# Reshaping an antibody interface with the exodeoxyribonuclease 7 small subunit

The starting design was an antibody Fv modelled against the small subunit of exodeoxyribonuclease 7 from Pseudomonadota. Its light chain lay along a target helix, while its heavy chain covered the end of that helix and the following loop.

Target sequence: MSENLANLSFEQALQELEALVRRLEEGRLPLEEAISAYERGVALRSHCHAKLQAAKLKVDQIVLKANGESSLKPFDSAG

Starting design: VH: QITLKESGPTLVKPTQTLTLTCTFSGFSLATNVGAGSWIRQPPGKALEWLASIILRDKKVYNPSLKSRLTVTKDTSKNQVVLTMTNMDPVDTATYYCARGMSAPNTYWGQGTLVTVSS VL: DIQMTQSPSSLSTSVGDRVTITCRASQDILYFLAWYQQKPGKAPKLLIYDATNLGSGVASRFSGSGSGTDFTFTISSLQPEDVATYFCQQDASSPDTFGQGTKLEIK

Predicted structure:
């Protein structure tokens, strides 16, 4: 367990998630380590989701500008 | 206490098929959790992972050797069996079975040296 | 496949000395690295998992550091019983791969 979630790129977080899922599938972890790996995996999944949502917002804004710079901004999900 | 022990022939002729058995004590293979891995070590060389049985009895193989390897589980005997076809002198190695590699609770068998020669 | 390259291949040093062994991965493996000790005729014994964590029942003179591609294994004060071959292993990506080993001897 080496890196803070805030410092992970999307690709690093995805790589770590895939490796943890593989460990869980192998069934070699004692219960406490399996729970810890699962909890880390949930956090990594949320981190990856947040990175994808941020990327989607940027793409939506580029598409809006390319489509004639409409003053309407329905692409921002402001959620 | 989990222990693993490899058994099988120590001398095999080129082209023959090797069959090795890993017998587990202190852990039941009927639990449907991952069973373990086979790893080999040629004399003086690096360890090489061969195959594993993971959760739901899925078998995974080293791609470089996949066409020659079969791993199976026999829950009635509490054994994992490795079969490797078309043996060659370069396959001379100590063969290990293991469970929990890279994890805080790792278990390895003592290893069995298999020599492939005419 | 991820190649693991160890340095040095062999090392001869004195009891009480600090020992350093390095392992380099051909691509980023984050923290998914283990260090093993293997004595002649014996199975490998896990010393360090996840790059830095001490294995169960392992003496505190053993330690690991690094992440990404460059990893270091250290024995703070060499003991006579530490004569062995040491190797790293990655489990970030299948197939699991191992370093070629470092033979450690006492002068």
């Amino acid at each position: 367990m080496s890196e803070n979630l805030a410092n992970l790129s999307f690709e690093q977080a995805l790589q770590e998630l895939e490796a943890l899922v593989r460990r869980l599938e192998e069934g070699r972890l004692p219960l406490e380590e399996a729970i810890s790996a699962y909890e880390r995996g949930v956090a990594l999944r949320s981190h990856c989701h947040a990175k994808l949502q941020a990327a989607k917002l940027k793409v939506d804004q580029i598409v809006l500008k390319a489509n004639g710079e409409s003053s309407l901004k329905p692409f921002d999900s402001a959620g | 206490q989990i222990t693993l022990k490899e058994s099988g022939p120590t001398l095999v002729k080129p082209t023959q098929t090797l069959t090795l058995t890993c017998t587990f004590s202190g852990f039941s293979l009927a639990t449907n959790v991952g069973a373990g891995s086979w790893i080999r070590q040629p004399p003086g060389k690096a360890l090489e992972w061969l195959a594993s049985i993971i959760l739901r009895d899925k078998k995974v193989y080293n791609p470089s050797l996949k066409s020659r390897l079969t791993v199976t589980k026999d829950t009635s005997k509490n054994q994992v069996v490795l079969t490797m076809t078309n043996m060659d002198p370069v396959d001379t190695a100590t063969y290990y079975c293991a469970r929990g590699m890279s994890a805080p609770n790792t278990y390895w068998g003592q290893g069995t040296l298999v020599t492939v020669s005419s | 496949d991820i190649q693991m390259t160890q340095s040095p291949s062999s090392l001869s040093t004195s009891v009480g000395d600090r020992v350093t062994i390095t392992c380099r991965a051909s691509q980023d493996i984050l923290y998914f690295l283990a260090w093993y000790q293997q004595k002649p005729g014996k199975a490998p014994k896990l010393l360090i998992y996840d790059a830095t964590n001490l294995g169960s029942g392992v003496a505190s003179r053993f330690s690991g550091s690094g992440s990404g591609t460059d990893f270091t294994f250290t024995i703070s004060s060499l003991q006579p019983e530490d004569v062995a071959t040491y190797f790293c292993q990655q489990d970030a990506s299948s197939p699991d791969t191992f370093g070629q080993g470092t033979k450690l001897e006492i002068k």

Antibody residues carry the prefix H: or L: for the heavy or light chain, and target residues have none. Numbering runs sequentially along each chain.

On the helix, L:Leu30, L:Tyr31 and L:Phe32 gathered around Glu16, while L:Asp50, L:Asp91 and L:Asp96 formed salt bridges with a basic cluster of Arg22, Arg23 and Arg28. H:Ile54 and H:Leu55 rested against Glu26 and Glu25, and CDR-H3 reached from Gly27 to Glu33.

Every structure here was predicted, and every statement about binding rests on a computed assessment of those structures, not on measurement. Each round made one or more swaps in the best design so far, called the template.

## The Gly27 turn and the helix face

Round 1 combined H:Gly34→Arg with L:Ala92→Val and was predicted to strengthen binding. The glycine had only grazed Glu26, whereas the arginine packed against Gly27, as H:Leu55 now did too. L:Val92 traded a backbone hydrogen bond to Arg22 for packing on Gln15. Either larger side chain could have improved the fit, and both were carried forward in the new template.

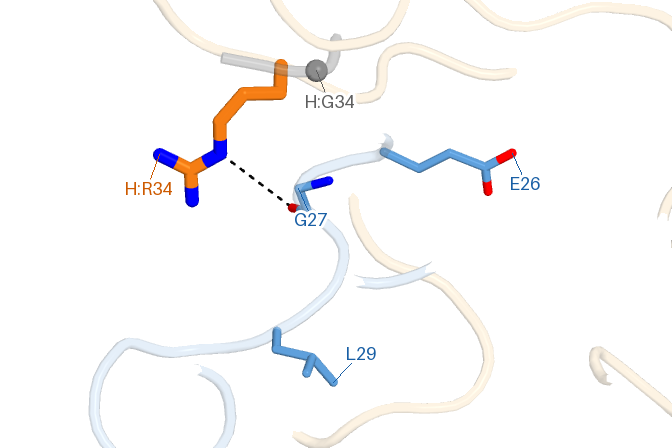
H:Gly34→Arg, with the old residue in gray, the new side chain in orange, and target residues Glu26, Gly27 and Leu29 in blue. Here and below, any dashes link polar atoms that lie close in one sampled model; the discussion ignores those that don't recur across predictions.

In round 2, H:Ser102→Asp and L:Phe32→Ile were predicted to weaken binding greatly. The serine had hardly met Arg28, but the phenylalanine had spread across Glu16, Ala19, Leu20 and Arg23. Losing that ring seemed the likelier cause, although the variant could not be placed reliably on the target.

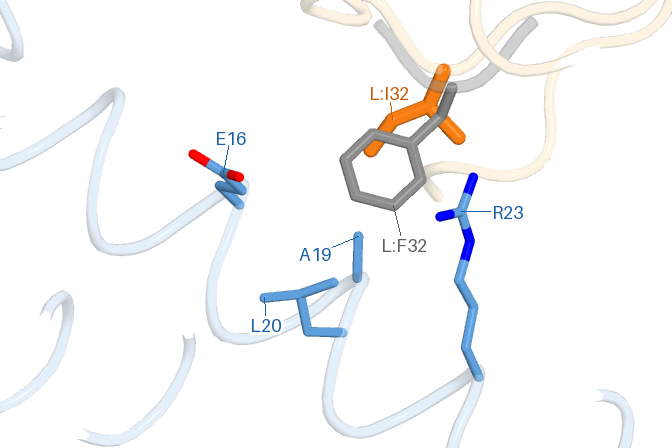
L:Phe32→Ile beside Glu16, Ala19, Leu20 and Arg23.

Round 3 tried L:Phe32→Arg alone, and predicted binding weakened sharply. No trustworthy pose emerged. A flexible, positive side chain was probably a poor substitute for a ring lying on nonpolar Ala19 and Leu20, especially next to Arg23.

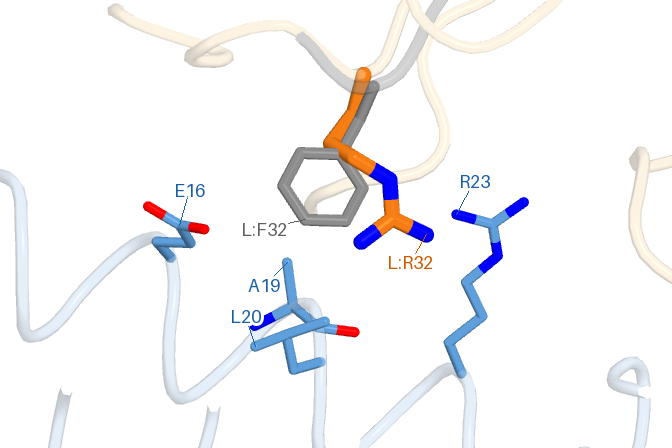
L:Phe32→Arg with Glu16, Ala19, Leu20 and Arg23.

L:Ser93→Lys, in round 4, was predicted to strengthen binding. Both residues merely brushed Arg22, so local contacts did not explain the gain, though H:Met101 now packed against Arg28. The lysine joined the template.

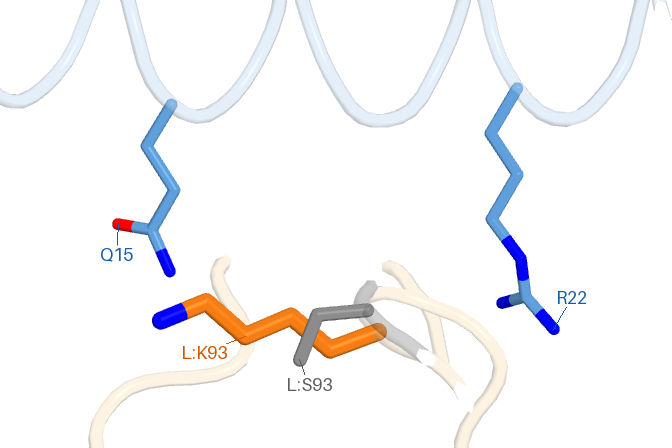
L:Ser93→Lys near Gln15 and Arg22.

Round 5 introduced H:Ala35→Ile, which was predicted to weaken binding. The alanine's backbone had hydrogen-bonded to that of Gly27, but in this model the isoleucine held no lasting contact. H:Arg34 also lost its bond to the Arg28 backbone and H:Ala103 left Leu29, suggesting that in these surroundings the added bulk unsettled the hold on the loop.

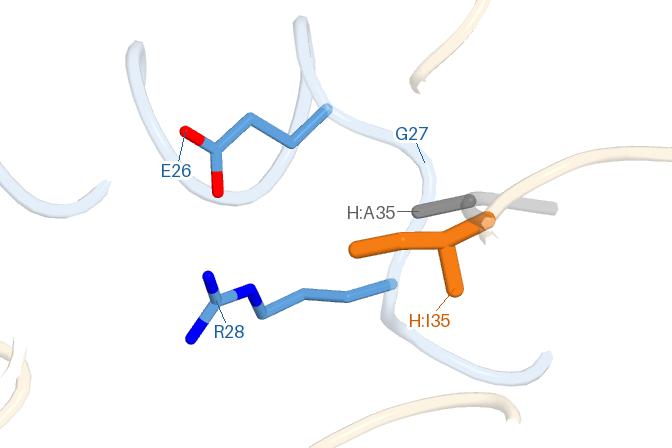
H:Ala35→Ile next to Glu26, Gly27 and Arg28.

Round 6 brought together H:Ile54→Met, H:Met101→Trp, H:Ala103→Tyr and L:Asp28→Tyr, with much weaker predicted binding. The original residues had contacted Glu26, Arg28, Leu29 and Gln15, respectively. The new aromatic rings may have crowded the interface, but without a dependable pose no single swap could be blamed.

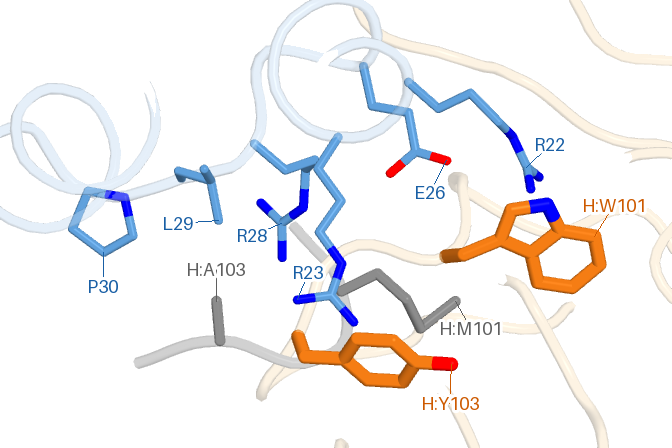
H:Ala103→Tyr and H:Met101→Trp among Arg22, Arg23, Glu26, Arg28, Leu29 and Pro30.

## The arginine cluster

L:Asp91→Glu, the swap in round 7, was predicted to weaken binding severely. Glutamate kept the salt bridges to Arg23 and Arg28 and the backbone hydrogen bond to Arg22. Across the interface, however, H:Arg34 let go of Arg28 and Pro30, and H:Ala35 of Gly27. One extra methylene may have preserved the charge pairing at the price of shifting the target loop.

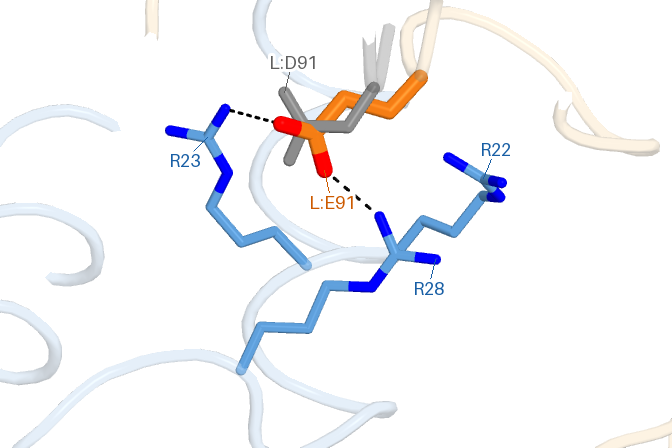
L:Asp91→Glu with Arg22, Arg23 and Arg28.

Round 8 tested L:Asp91→Leu, and modelled binding was far weaker than the template's. The backbone bond to Arg22 survived, but the nonpolar side chain could not form salt bridges, and L:Asp96 also lost its pairing with Arg28. Together with the glutamate result, this implied a need for both negative charge and short reach.

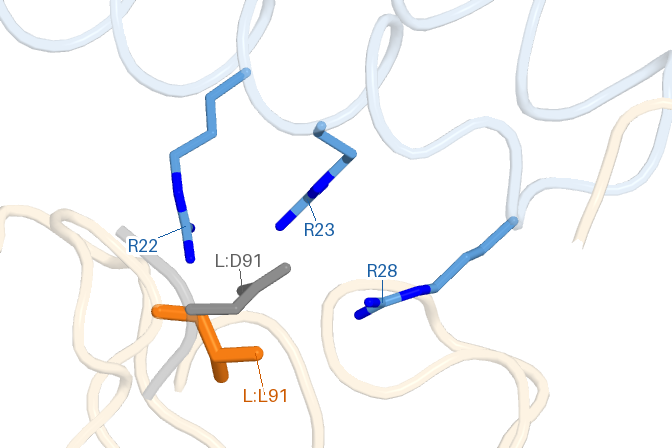
L:Asp91→Leu with Arg22, Arg23 and Arg28.

In round 9, H:Ile54→His, H:Gly100→Thr, L:Asp91→Trp and L:Val92→Asn were together predicted to weaken binding drastically. The complex was too uncertain to read. Replacing the aspartate that paired with Arg23 and Arg28 was a plausible cause, though the residues packing on Glu26 and Gln15 had changed too.

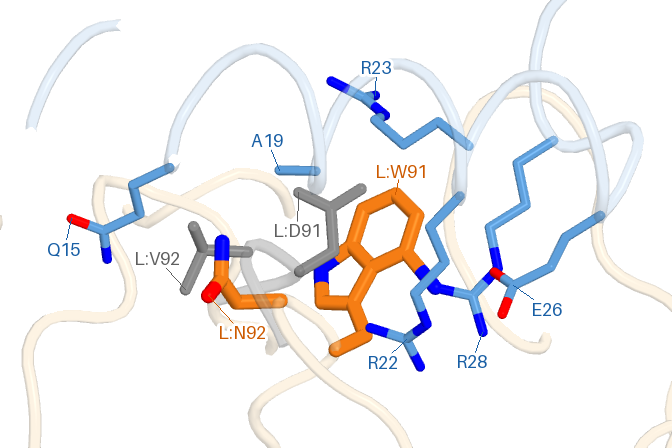
L:Asp91→Trp and L:Val92→Asn amid Gln15, Ala19, Arg22, Arg23, Glu26 and Arg28.

## Along the helix from Gln15 to Glu26

Round 10 made the swaps H:Leu55→Gly, L:Asp28→Tyr, L:Tyr31→Met and L:Ser94→Tyr, which were predicted to weaken binding by a wide margin. No convincing arrangement was found. On chemical grounds, glycine could not replace the leucine's packing on Glu25 and Gly27, nor methionine the tyrosine's hydrogen bond to Glu16, but the separate costs remained unknown.

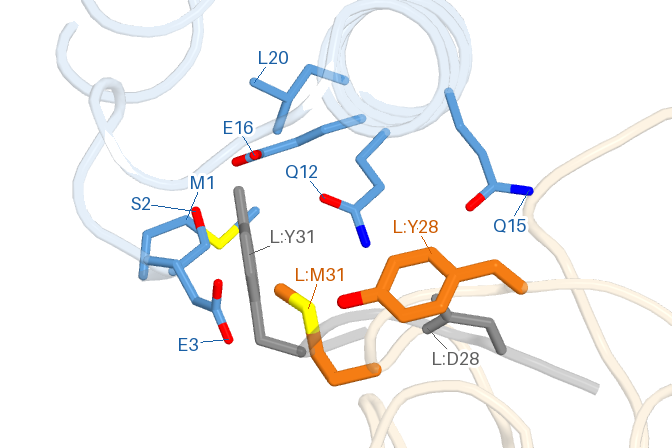
L:Tyr31→Met and L:Asp28→Tyr near target residues including Met1, Gln12, Gln15 and Glu16.

With H:Ile54→Tyr and L:Asp28→Lys in round 11, predicted binding weakened steeply. The tyrosine kept the packing on Glu26 and added a hydrogen bond to it, while the lysine retained the backbone bond to Gln15. Yet H:Ala35 parted from Gly27 and H:Ala103 from Leu29, so rearrangement along the loop may have outweighed the new bond.

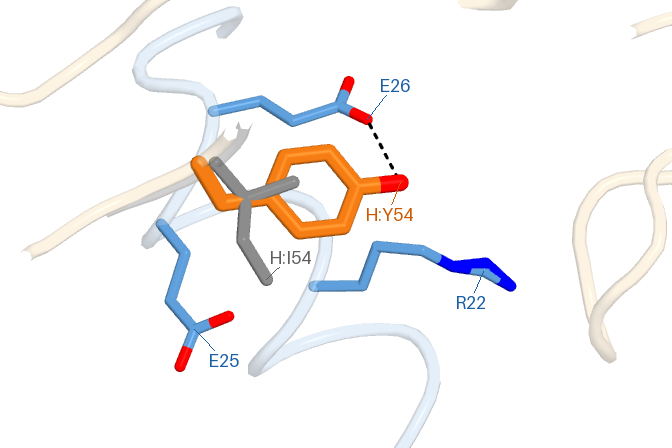
H:Ile54→Tyr beside Arg22, Glu25 and Glu26, with the old binder laid onto the new pose.

Round 12's L:Val92→Glu was predicted to weaken binding greatly. Glutamate still packed on Gln15 and even hydrogen-bonded to it, while H:Met101 lost its packing on Arg28. These changes hardly explained so large an effect. One possibility was the cost of stripping water from a carboxylate that gained no positive partner.

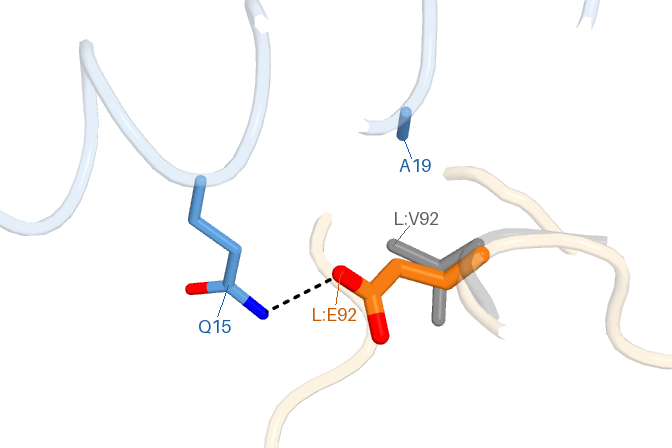
L:Val92→Glu alongside Gln15 and Ala19.

## The edge near Glu33

Round 13 combined H:Val33→Asn, H:Pro104→Ile, L:Tyr49→Arg and L:Ser94→Glu, and binding was predicted to weaken. L:Arg49 gained a salt bridge to Glu33, but the proline's packing there vanished, and H:Asn33 made no stable contact. L:Glu94 packed on Arg22 while sitting close to the similarly charged Glu26. That repulsion, along with reshuffled loop contacts, may have cancelled any benefit.

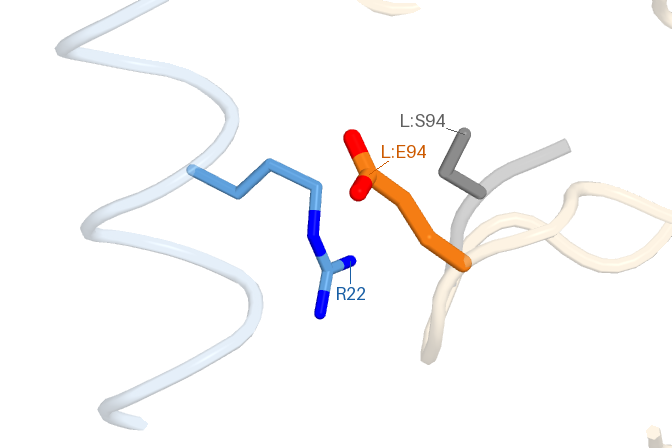
L:Ser94→Glu next to Arg22.

L:Tyr49→Phe left predicted binding essentially unchanged in round 14. This framework tyrosine had only skimmed Glu33, and phenylalanine made no consistent contact, so the hydroxyl appeared to matter little. The template kept its tyrosine.

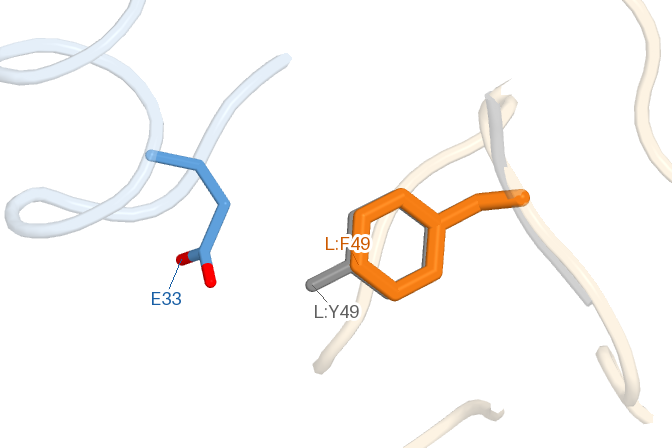
L:Tyr49→Phe near Glu33.

## CDR-H1 and the target loop

Round 15 paired H:Ala35→His with L:Phe32→Ile and was predicted to weaken binding substantially. Histidine packed on Glu26 and Arg28, but neighbouring H:Arg34 lost its hold on Arg28 and Pro30. The isoleucine scarcely reached Ala19 and Arg23, leaving most of the ring's former patch uncovered, which fitted the earlier losses at L:32.

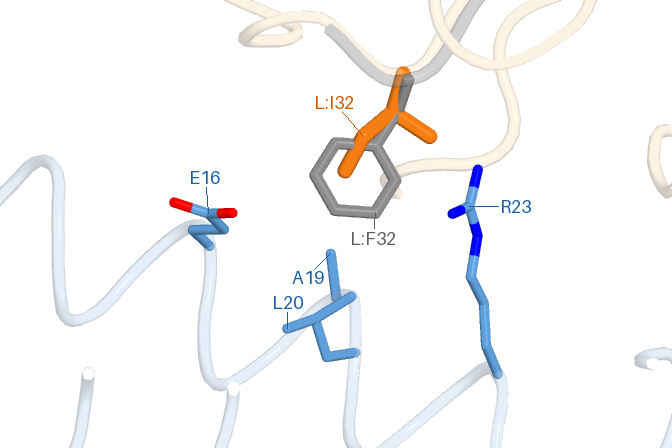
L:Phe32→Ile opposite Glu16, Ala19, Leu20 and Arg23.

H:Arg34→Gly and H:Leu55→Arg gave weaker predicted binding in round 16. In the template, H:Arg34 had hydrogen-bonded to the backbone of Gly27 and Arg28 and lain across Leu29 and Pro30, whereas glycine made only glancing contact. H:Arg55 engaged Glu25 through packing and a backbone bond, without a salt bridge. The looser hold on the loop probably contributed.

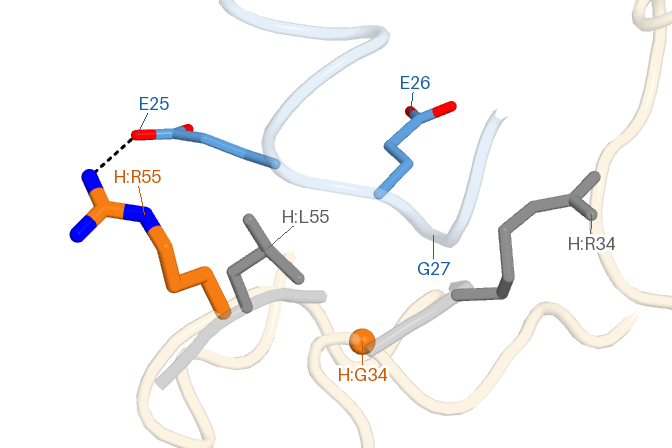
H:Arg34→Gly and H:Leu55→Arg around Glu25, Glu26 and Gly27, with the old binder superimposed on the new pose.

Round 17 comprised H:Arg34→Gly, H:Met101→Ile, L:Tyr31→His and L:Lys93→Ser, a set predicted to weaken binding. The arginine's loop contacts disappeared again, H:Ile101 packed on Pro30 instead of Arg28, and histidine failed to keep the tyrosine's bond to Glu16. With the lysine from round 4 also removed, several causes were plausible.

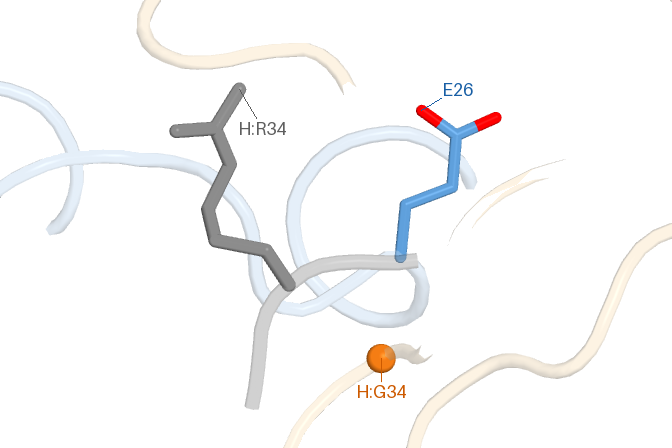
H:Arg34→Gly near Glu26, with the old binder overlaid on the new pose.

Round 18 combined H:Ala35→Ile, H:Ile54→Val, L:Gly55→Glu and L:Val92→Phe, and was predicted to strengthen binding. This time H:Ile35 kept the backbone bond to Gly27 and packed on Glu26, Gly27 and Arg28. H:Val54 still met Glu26, and L:Glu55 formed no persistent contact. L:Phe92 covered Ala19 as well as Gln15, while L:Asp28 and L:Leu30 released Gln15. Since H:Ile35 alone had been unfavorable, the smaller valine may have made room for it, or the phenylalanine may have supplied the gain. All four swaps entered the template.

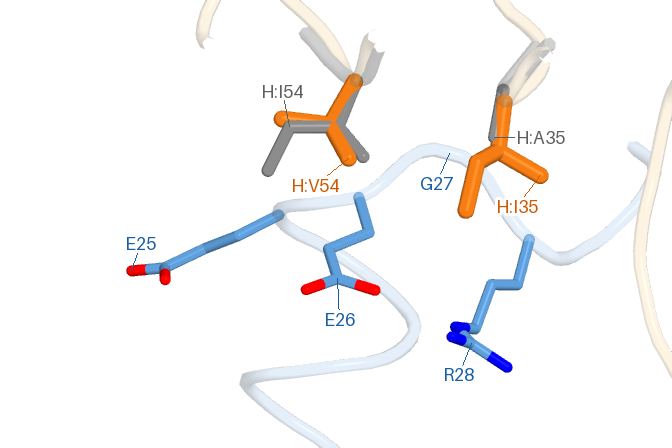
H:Ala35→Ile and H:Ile54→Val with Glu25, Glu26, Gly27 and Arg28.

## The whole interface

The round 18 design was the best overall. It carried H:Arg34, H:Ile35, H:Val54, L:Glu55, L:Phe92 and L:Lys93 and was predicted to bind far more strongly than the start, with moderate confidence in the modelled interface.

Final design: VH: QITLKESGPTLVKPTQTLTLTCTFSGFSLATNVRIGSWIRQPPGKALEWLASIVLRDKKVYNPSLKSRLTVTKDTSKNQVVLTMTNMDPVDTATYYCARGMSAPNTYWGQGTLVTVSS VL: DIQMTQSPSSLSTSVGDRVTITCRASQDILYFLAWYQQKPGKAPKLLIYDATNLESGVASRFSGSGSGTDFTFTISSLQPEDVATYFCQQDFKSPDTFGQGTKLEIK

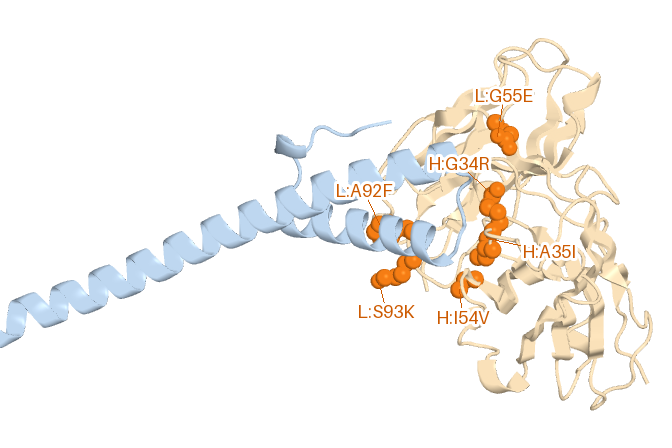
The final complex, with the target in pale blue, the binder in pale orange, and side chains that differ from the start as orange spheres.

On the helix, the predictions favored an aromatic ring at L:32 over Ala19 and Leu20, and a nonpolar side chain at L:92 against Gln15. At the arginine cluster they favored aspartate specifically at L:91, accompanied by L:Asp50 and L:Asp96, which were never varied. Lysine was preferred to serine at L:93, for unclear reasons.

Around the loop, the favored arrangement had arginine at H:34 bonding to the target backbone, an intact backbone bond from H:35 to Gly27, and aliphatic residues at H:54 and H:55. These side-chain preferences, like that for L:Tyr31 against Glu16, came from combined swaps and were less certain.

The predictions argued against removing the L:32 ring, lengthening or neutralizing L:Asp91, placing an acid at L:92, or accepting a new polar contact at the expense of the heavy chain's hold on Gly27 through Pro30.